Designing a minibinder for the yeast protein YCR090C

The target is UPF0587 protein YCR090C from Saccharomyces cerevisiae: MPLFLVLKATLSENVTKVSIENTNESRAEFAFDLQCTSCRELHDSKVIINTFEEYAMPASKGTASFLMKCKFCSKELSVNLCAFEDEYLTDQSDDKWAKIKDVRKKHGLSKVKEDSFIPLSLDCRGCELIKFYPDTITFEVSLSSGKVMSCQLEDNEWYDYDDNLGEEVTMTDFSSSIIKGK

The starting design is a 76-residue minibinder: LEEEIREMAQAIQEAIQELMAQLQELERMLSGFSPEVRQAVMQEAYKEFQKVLRVMVKARQALEALAERERRRRRQ

Predicted complex (target, then binder):
């Protein structure tokens, strides 16, 4: 059953678009708490996973974004991350929202509102990702002035200033959840 | 009282603009240094600017909320 990472934040009115900087040259490293589903033990450190690295699975021909053996019960655990939505558009009248909603419906995500962004789908085998940490992520924030800024959150907040508008730019009250889809 | 609160909020907005101007002046003062030194200094200065900006924006928002509460009180 696929899982999805859902992000939400309060954005200043001058923000038109938010995306995650994630290219082969500048990889997004996604940080999570991981729990084994067999023995229920929580992994003692955050796991860091990107969408570019692939690891061969010992007992199969497939690959995984992250692979380990549980330290407590020795079961093999794997996670595959796939990019899902490319960007968050603050203008809900934008034609792209119709397609975004249609895709969400097909994946059992109709309950996710237009105030949220779903950058990843997650396929977890033998484990569960239970908490996301945004500290390692660089967000790209597009402004009504046409400026694009790099955003790194600290304590779920980011404050900056747009010289072109003479206004501050903010991302506050950041939160995340991991939900089940189709 | 509402007027005084709005004057304080405006003063903070002006202080934010002055801080940004000082950051730009710092960059100009570094023109005689190598690009590597300018970048390193400006990265640290910008990081501190963001911390100060956070405090100033929160203070201005609190004052604006207070002014709005005072305006509603006077309309009763």
């Amino acid at each position: 059953m696929p899982l999805f990472l859902v992000l939400k934040a309060t954005l200043s009115e001058n923000v038109t678009k938010v995306s995650i900087e994630n290219t082969n040259e500048s990889r997004a490293e996604f940080a999570f708490d991981l729990q084994c589903t067999s023995c229920r033990e929580l992994h003692d450190s955050k796991v860091i996973i990107n969408t570019f690295e692939e690891y061969a699975m010992p007992a199969s021909k497939g690959t995984a974004s992250f692979l380990m053996k549980c330290k407590f019960c020795s079961k093999e655990l794997s996670v595959n991350l796939c990019a899902f939505e490319d960007e968050y558009l603050t203008d809900q009248s934008d034609d792209k929202w119709a397609k975004i909603k249609d895709v969400r419906k097909k994946h059992g995500l109709s309950k996710v509102k237009e105030d949220s962004f779903i950058p990843l789908s997650l396929d977890c085998r033998g484990c569960e990702l239970i908490k996301f940490y945004p500290d390692t992520i660089t967000f790209e924030v597009s402004l009504s002035s046409g400026k694009v800024m790099s955003c790194q959150l600290e304590d779920n907040e980011w404050y900056d200033y747009d010289d072109n508008l003479g206004e501050e730019v903010t991302m506050t009250d950041f939160s995340s959840s991991i939900i089940k889809g189709k | 009282l509402e007027e005084e609160i709005r004057e304080m909020a405006q003063a903070i907005q002006e202080a934010i603009q002055e801080l940004m101007a000082q950051l730009q002046e710092l960059e100009r003062m570094l023109s005689g240094f190598s690009p590597e030194v300018r970048q390193a200094v400006m990265q640290e200065a910008y990081k501190e600017f963001q911390k100060v900006l956070r405090v100033m924006v929160k203070a201005r928002q609190a004052l604006e909320a207070l002014a709005e509460r005072e305006r509603r009180r006077r309309r009763q």

The site lies mostly on target strands, which carry K147, W158, Y159, D160, Y161, G166, E168, T170 and T172, while loops add E154, E157 and D163. It offers aromatic rings among many acidic side chains. The binder meets it mainly with helix 2, assisted by helix 1. Residues numbered above 76 are always the target's, and lower numbers are the binder's unless marked otherwise.

All structures and outcomes here are computed predictions, plausible but untested by experiment. Each step edits the working design, the best one so far.

Is Y46→R/Q50→R predicted to improve binding, or is it a liability? Result: a liability. On helix 2, Y46 and Q50 both hydrogen-bond to target D160. Arginine might seem a natural partner for aspartate, but with these two the binder has no reliable placement.

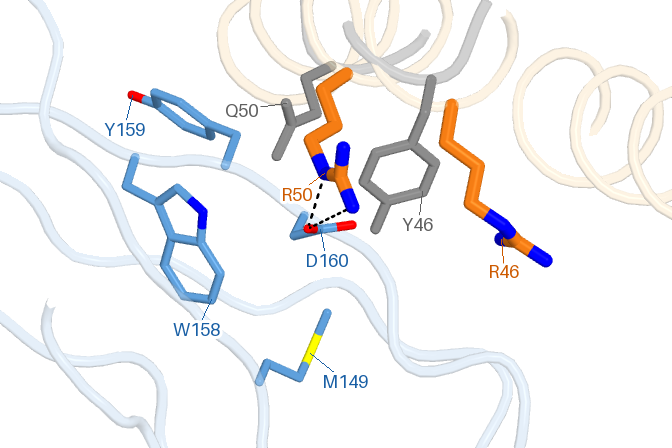
Y46→R/Q50→R with target W158, Y159 and D160, showing old side chains in gray, new ones in orange and target residues in blue. Here and below, any dashes link polar atoms that lie close in one sampled model; the text counts only contacts that most of the models share.

Is I16→T/R54→L/R60→Y predicted to strengthen or weaken binding? Result: weaken it. Originally I16 on helix 1 rests against target Y161, while R54 and R60 on helix 2 form salt bridges with E157 and E168. The variant sits differently, against target E54, A56, P58 and K61, perhaps because those charge pairs help hold it in place.

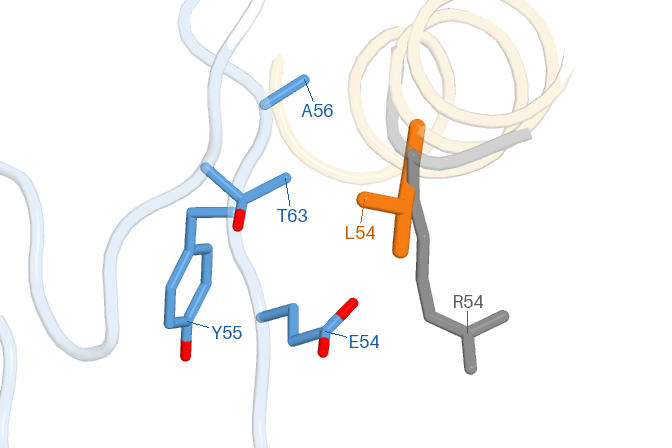
R54→L with target E54, Y55 and A56, the two binders overlaid.

True or false: Q50→R/K58→N would boost predicted affinity. Result: false; it falls sharply. The edits replace a hydrogen-bond partner of target D160 and a lysine that pairs with E157 and leans on Y159. No dependable arrangement emerges.

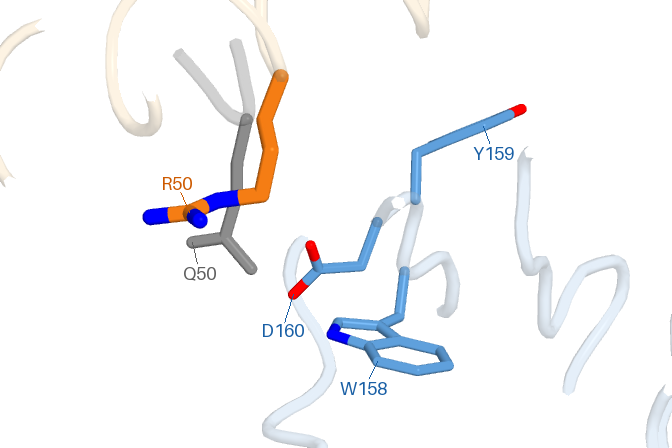
Q50→R with target W158, Y159 and D160.

Does Q13→H/Q50→K/L53→W improve modelled binding, or is it a liability? Result: a serious liability. Q13 on helix 1 only grazes the target, but Q50 bonds to D160 and L53 nestles against Y159, D160 and Y161. Tryptophan may be too large for that central spot, though the variant's position is too uncertain to tell.

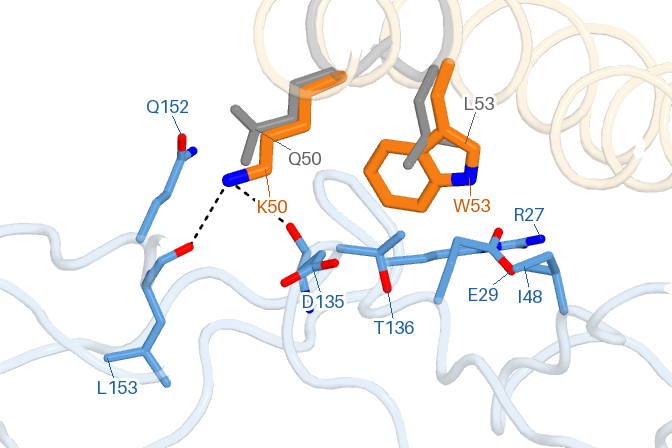
L53→W/Q50→K with target R27, E29 and D135, the binders overlaid.

Is Q50→R/K58→R/L66→E expected to strengthen or weaken binding? Result: weaken it greatly. The binder finds no convincing fit. Since position 58 keeps its positive charge and L66 has no lasting target contact, suspicion falls on replacing the Q50 bond to D160, though that edit is not tested alone.

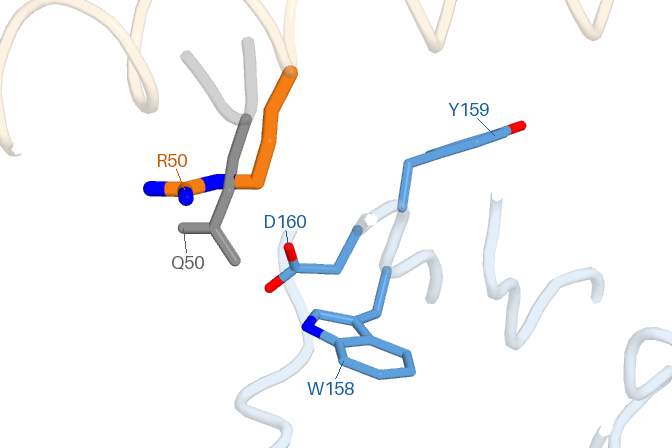
Q50→R shown with target W158, Y159 and D160.

True or false: Y46→R/L53→V would raise computed affinity. Result: false; it goes down. Y46 both bonds to and lies against target D160, and valine has less reach than the leucine spanning Y159 to Y161. Either loss could matter, and the new contacts cannot be trusted.

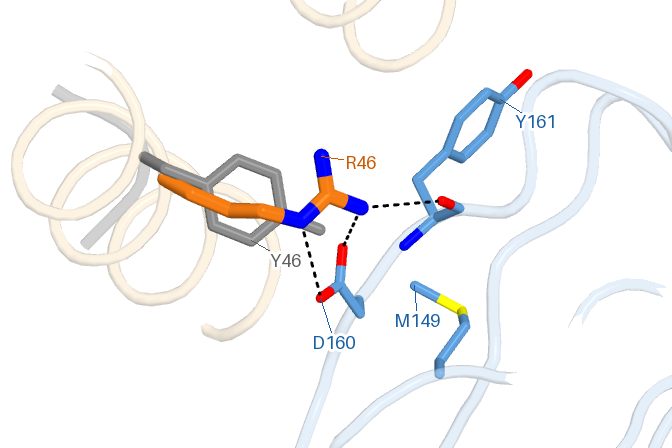
Y46→R with target M149, D160 and Y161.

Does L53→N/V57→R help predicted binding, or is it a liability? Result: a major liability. L53 and V57, a helical turn apart, both cover target Y159. Polar replacements probably spoil this hydrophobic patch, and the binder is left without a clear position.

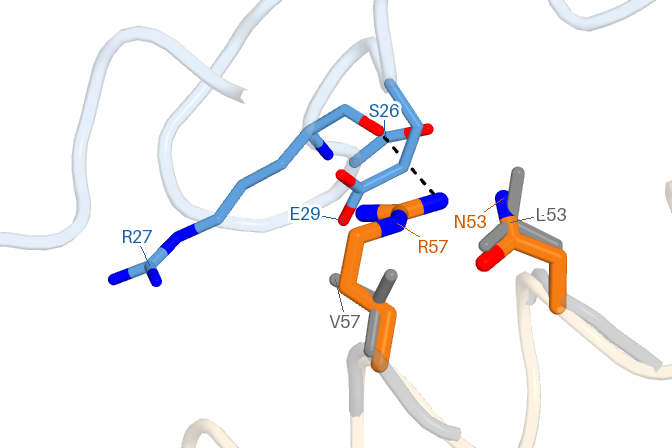
L53→N/V57→R with target S26, R27 and E29, the binders overlaid.

Is F49→W/Q50→L/R54→K predicted to strengthen or weaken binding? Result: weaken it slightly. W49 keeps the contact with target Y161. L50 touches D160 without a hydrogen bond, and K54 stays on Y159 without the E157 salt bridge. Elsewhere, L53 gains E168 and K58 leaves Y159. The surviving packing may cushion the polar losses.

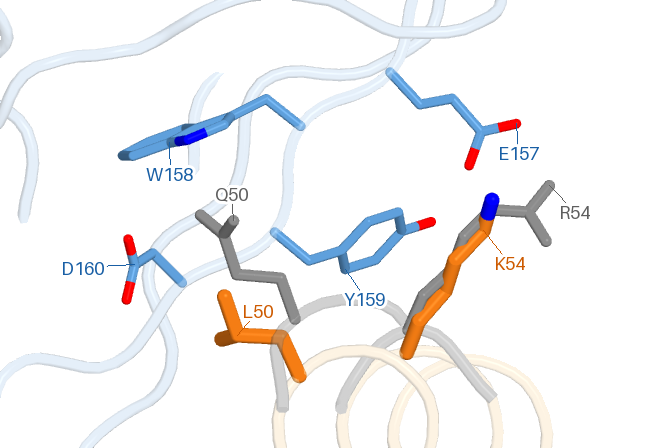
Q50→L/R54→K with target E157, Y159 and D160.

True or false: I16→Y/Q17→L/Y46→H/R60→H would boost modelled affinity. Result: false; it stays about level. Y16 reaches target D163 as well as Y161, L17 and H46 make no lasting contact, and H60 holds E168 by a hydrogen bond and packing instead of a salt bridge. The binder shifts, so I12 and Q13 replace M20 and F49 against Y161, while R54 bonds to the E154 backbone and Q50 loses its D160 bond. Gains and losses seem to cancel, and the starting sequence remains the working design.

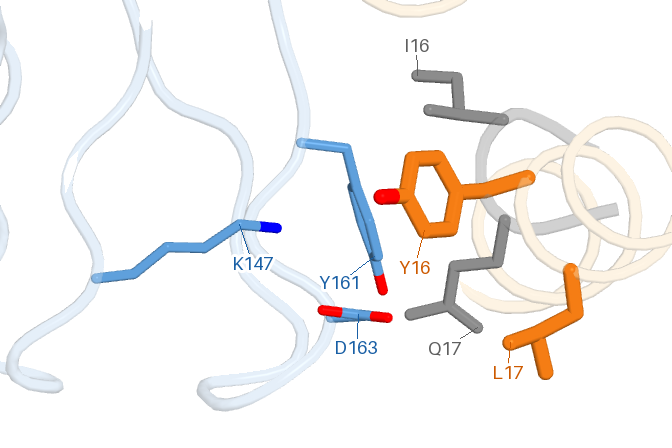
I16→Y/Q17→L with target K147, Y161 and D163, the binders overlaid.

Is Q17→M/R54→L expected to improve binding, or is it a liability? Result: a severe liability. Q17 merely brushes target Y161, whereas R54 pairs with E157 and lies along Y159. Losing that charge is the likelier reason the binder has no settled placement.

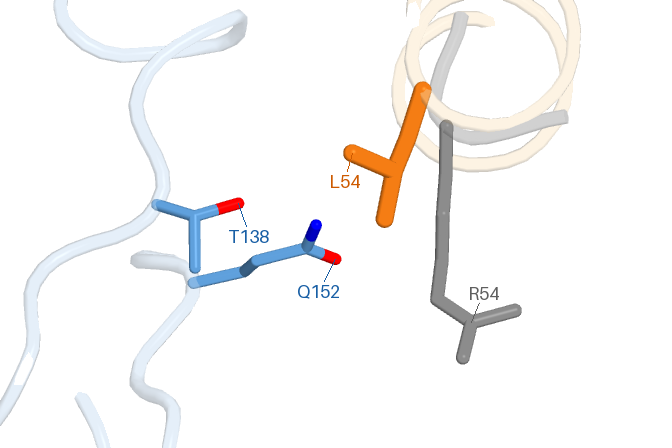
R54→L with target T138 and Q152, the binders overlaid.

Is M20→Y/Y46→H/Q61→W predicted to strengthen or weaken binding? Result: strengthen it greatly. On helix 1, Y20 keeps methionine's contact with target Y161 and extends to D163. H46 preserves the hydrogen bond to D160. Where Q61 has no lasting contact, W61 spreads its broad ring over Y159, T170 and T172, although K58 comes off Y159. The added aromatic packing plausibly explains the gain, but no edit can be credited alone. All three enter the working design.

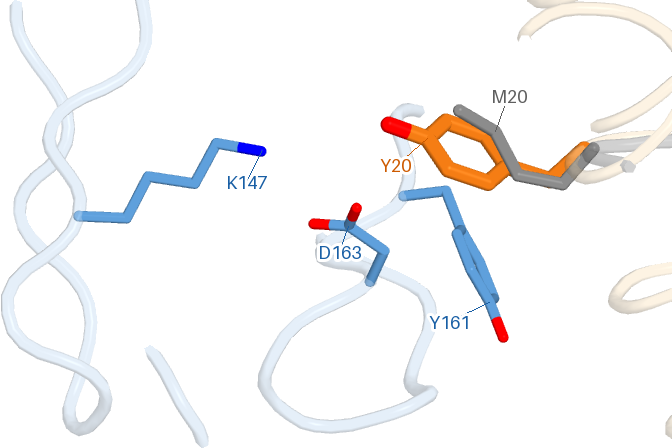
M20→Y with target K147, Y161 and D163.

True or false: Q24→Y/F49→M/L53→R would increase predicted affinity. Result: false; it drops steeply. The step replaces the glutamine bonded to target D163, removes a ring from beside Y161 and puts a charge in the central hydrophobic patch. Any of these could explain why no credible complex results.

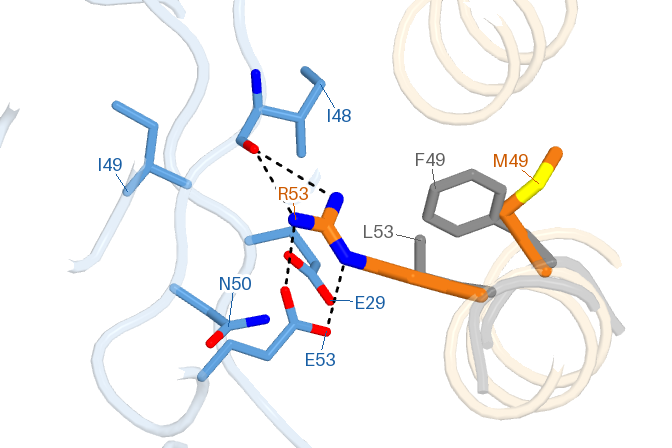
F49→M/L53→R with target E29, I48 and E53, the binders overlaid.

Does V41→I/K47→H/R60→K/R71→H improve computed binding, or is it a liability? Result: it improves it. K60 keeps arginine's salt bridge to target E168, H47 just reaches E154, and positions 41 and 71 remain without steady contacts. These small differences do not explain the gain. All four edits join the working design.

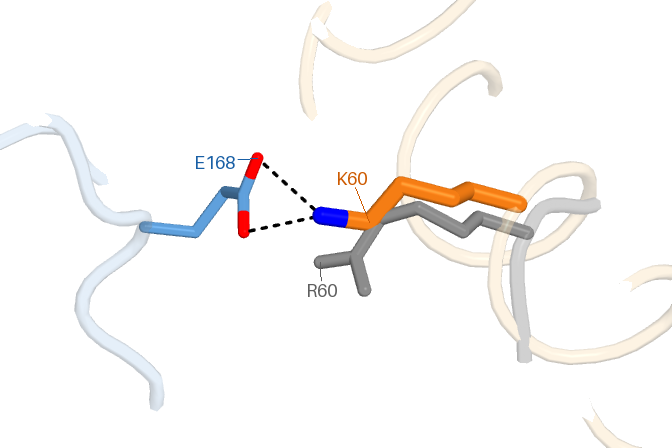
R60→K with target E168.

Is Q13→R/Y20→M/M29→Q/H46→R expected to strengthen or weaken binding? Result: weaken it greatly. In the working design, Q13 hydrogen-bonds to the backbone of target G166 and H46 to D160, and neither arginine finds a steady partner. M20 keeps Y161 but gives up D163, and Q17 slips off Y161. Position 29 stays out of contact. The losses probably add up.

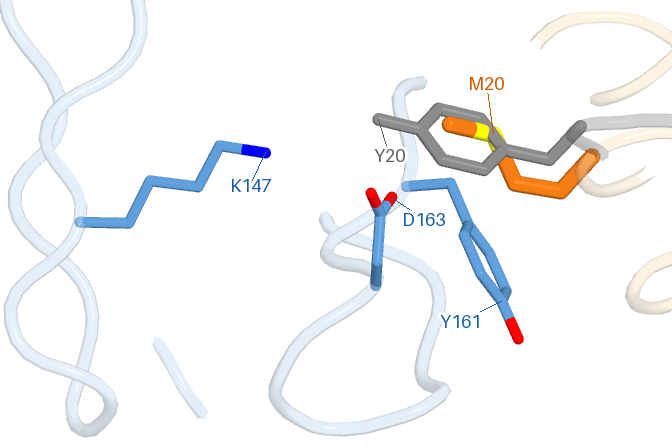
Y20→M with target K147, Y161 and D163.

True or false: Q22→L/Q50→R/V57→M/K60→R would boost modelled affinity. Result: false; it falls a long way. R50 lies against target Y159 and D160 without glutamine's hydrogen bond. M57 reaches T170 while W61 loses it, which suggests crowding. R60 still pairs with E168, and position 22 stays uninvolved. Q13 trades G166 for E168 and Q17 leaves Y161. A new Y20 bond to D163 and added H46 packing against D160 evidently do not compensate.

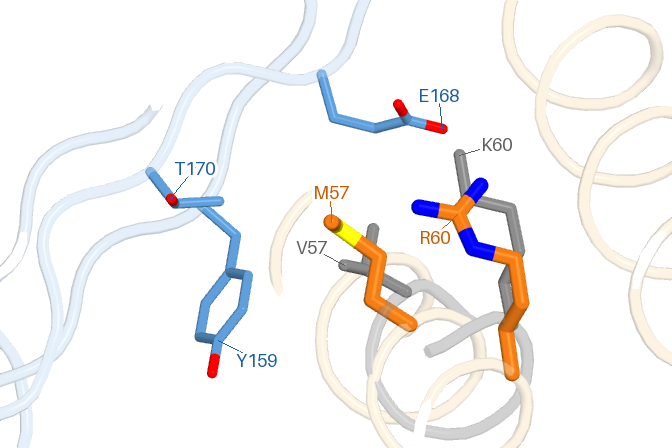
V57→M/K60→R with target Y159, E168 and T170.

Does Q13→K/I16→M improve predicted binding, or is it a liability? Result: it improves it slightly. K13 gives up the backbone bond to target G166, and M16 only skims Y161 and E168, where isoleucine packs. Meanwhile L53 regains Y161. A looser helix 1 may let helix 2 settle, though the contacts give no firm explanation. Both edits are carried forward.

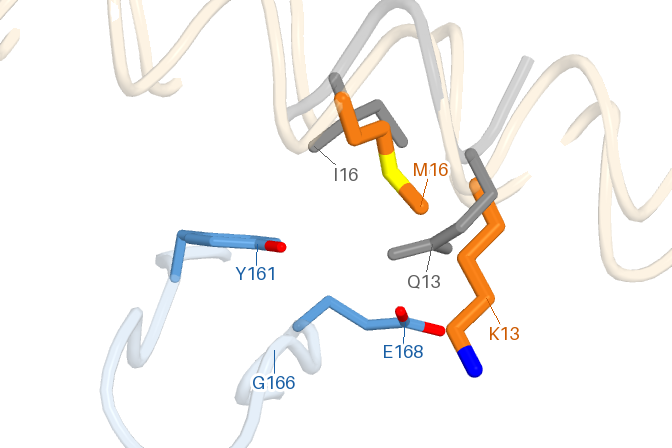
Q13→K/I16→M with target Y161, G166 and E168.

Is Q50→I/V57→N/K58→H predicted to strengthen or weaken binding? Result: weaken it greatly. The hydrogen bond to target D160, the packing against Y159 and E168, and the K58 salt bridge to E157 all go. The binder moves, with I50 against D135, N57 brushing target R27, E29 and T136, and H58 grazing Q152.

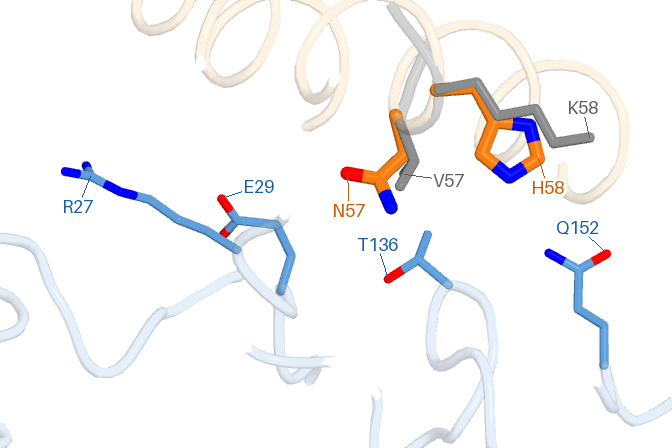
V57→N/K58→H with target R27, E29, T136 and Q152, the binders overlaid.

The best design overall carries Q13→K/I16→M/M20→Y/V41→I/Y46→H/K47→H/R60→K/Q61→W/R71→H and is predicted to bind far better than the start, with a confidently modelled interface. Its sequence is: LEEEIREMAQAIKEAMQELYAQLQELERMLSGFSPEVRQAIMQEAHHEFQKVLRVMVKAKWALEALAEREHRRRRQ

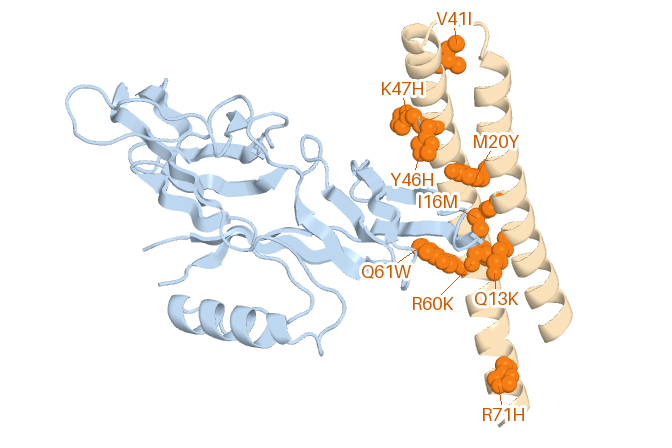
The final complex, with the target in pale blue, the binder in pale orange and side chains that differ from the start as orange spheres.

For this target, the predictions favor a hydrophobic cover over its two tyrosines. Binder L53 and V57 supply modestly sized aliphatic side chains at the center, Y20 and F49 set rings against Y161, and W61 extends from Y159 to T170 and T172. Around that patch, they favor a suitable partner for each acid: hydrogen bonds from H46 and Q50 to D160 and from H47 to E154, and positive charges from R54 and K58 for E157 and from K60 for E168.

They disfavor arginine at 46 or 50 despite the nearby aspartate, leucine at 54, and replacing L53 or V57 with polar or bulkier residues. Every variant that changes Q50 or K58 also fares worse. Because the edits always come in groups, these preferences are inferred from patterns across steps.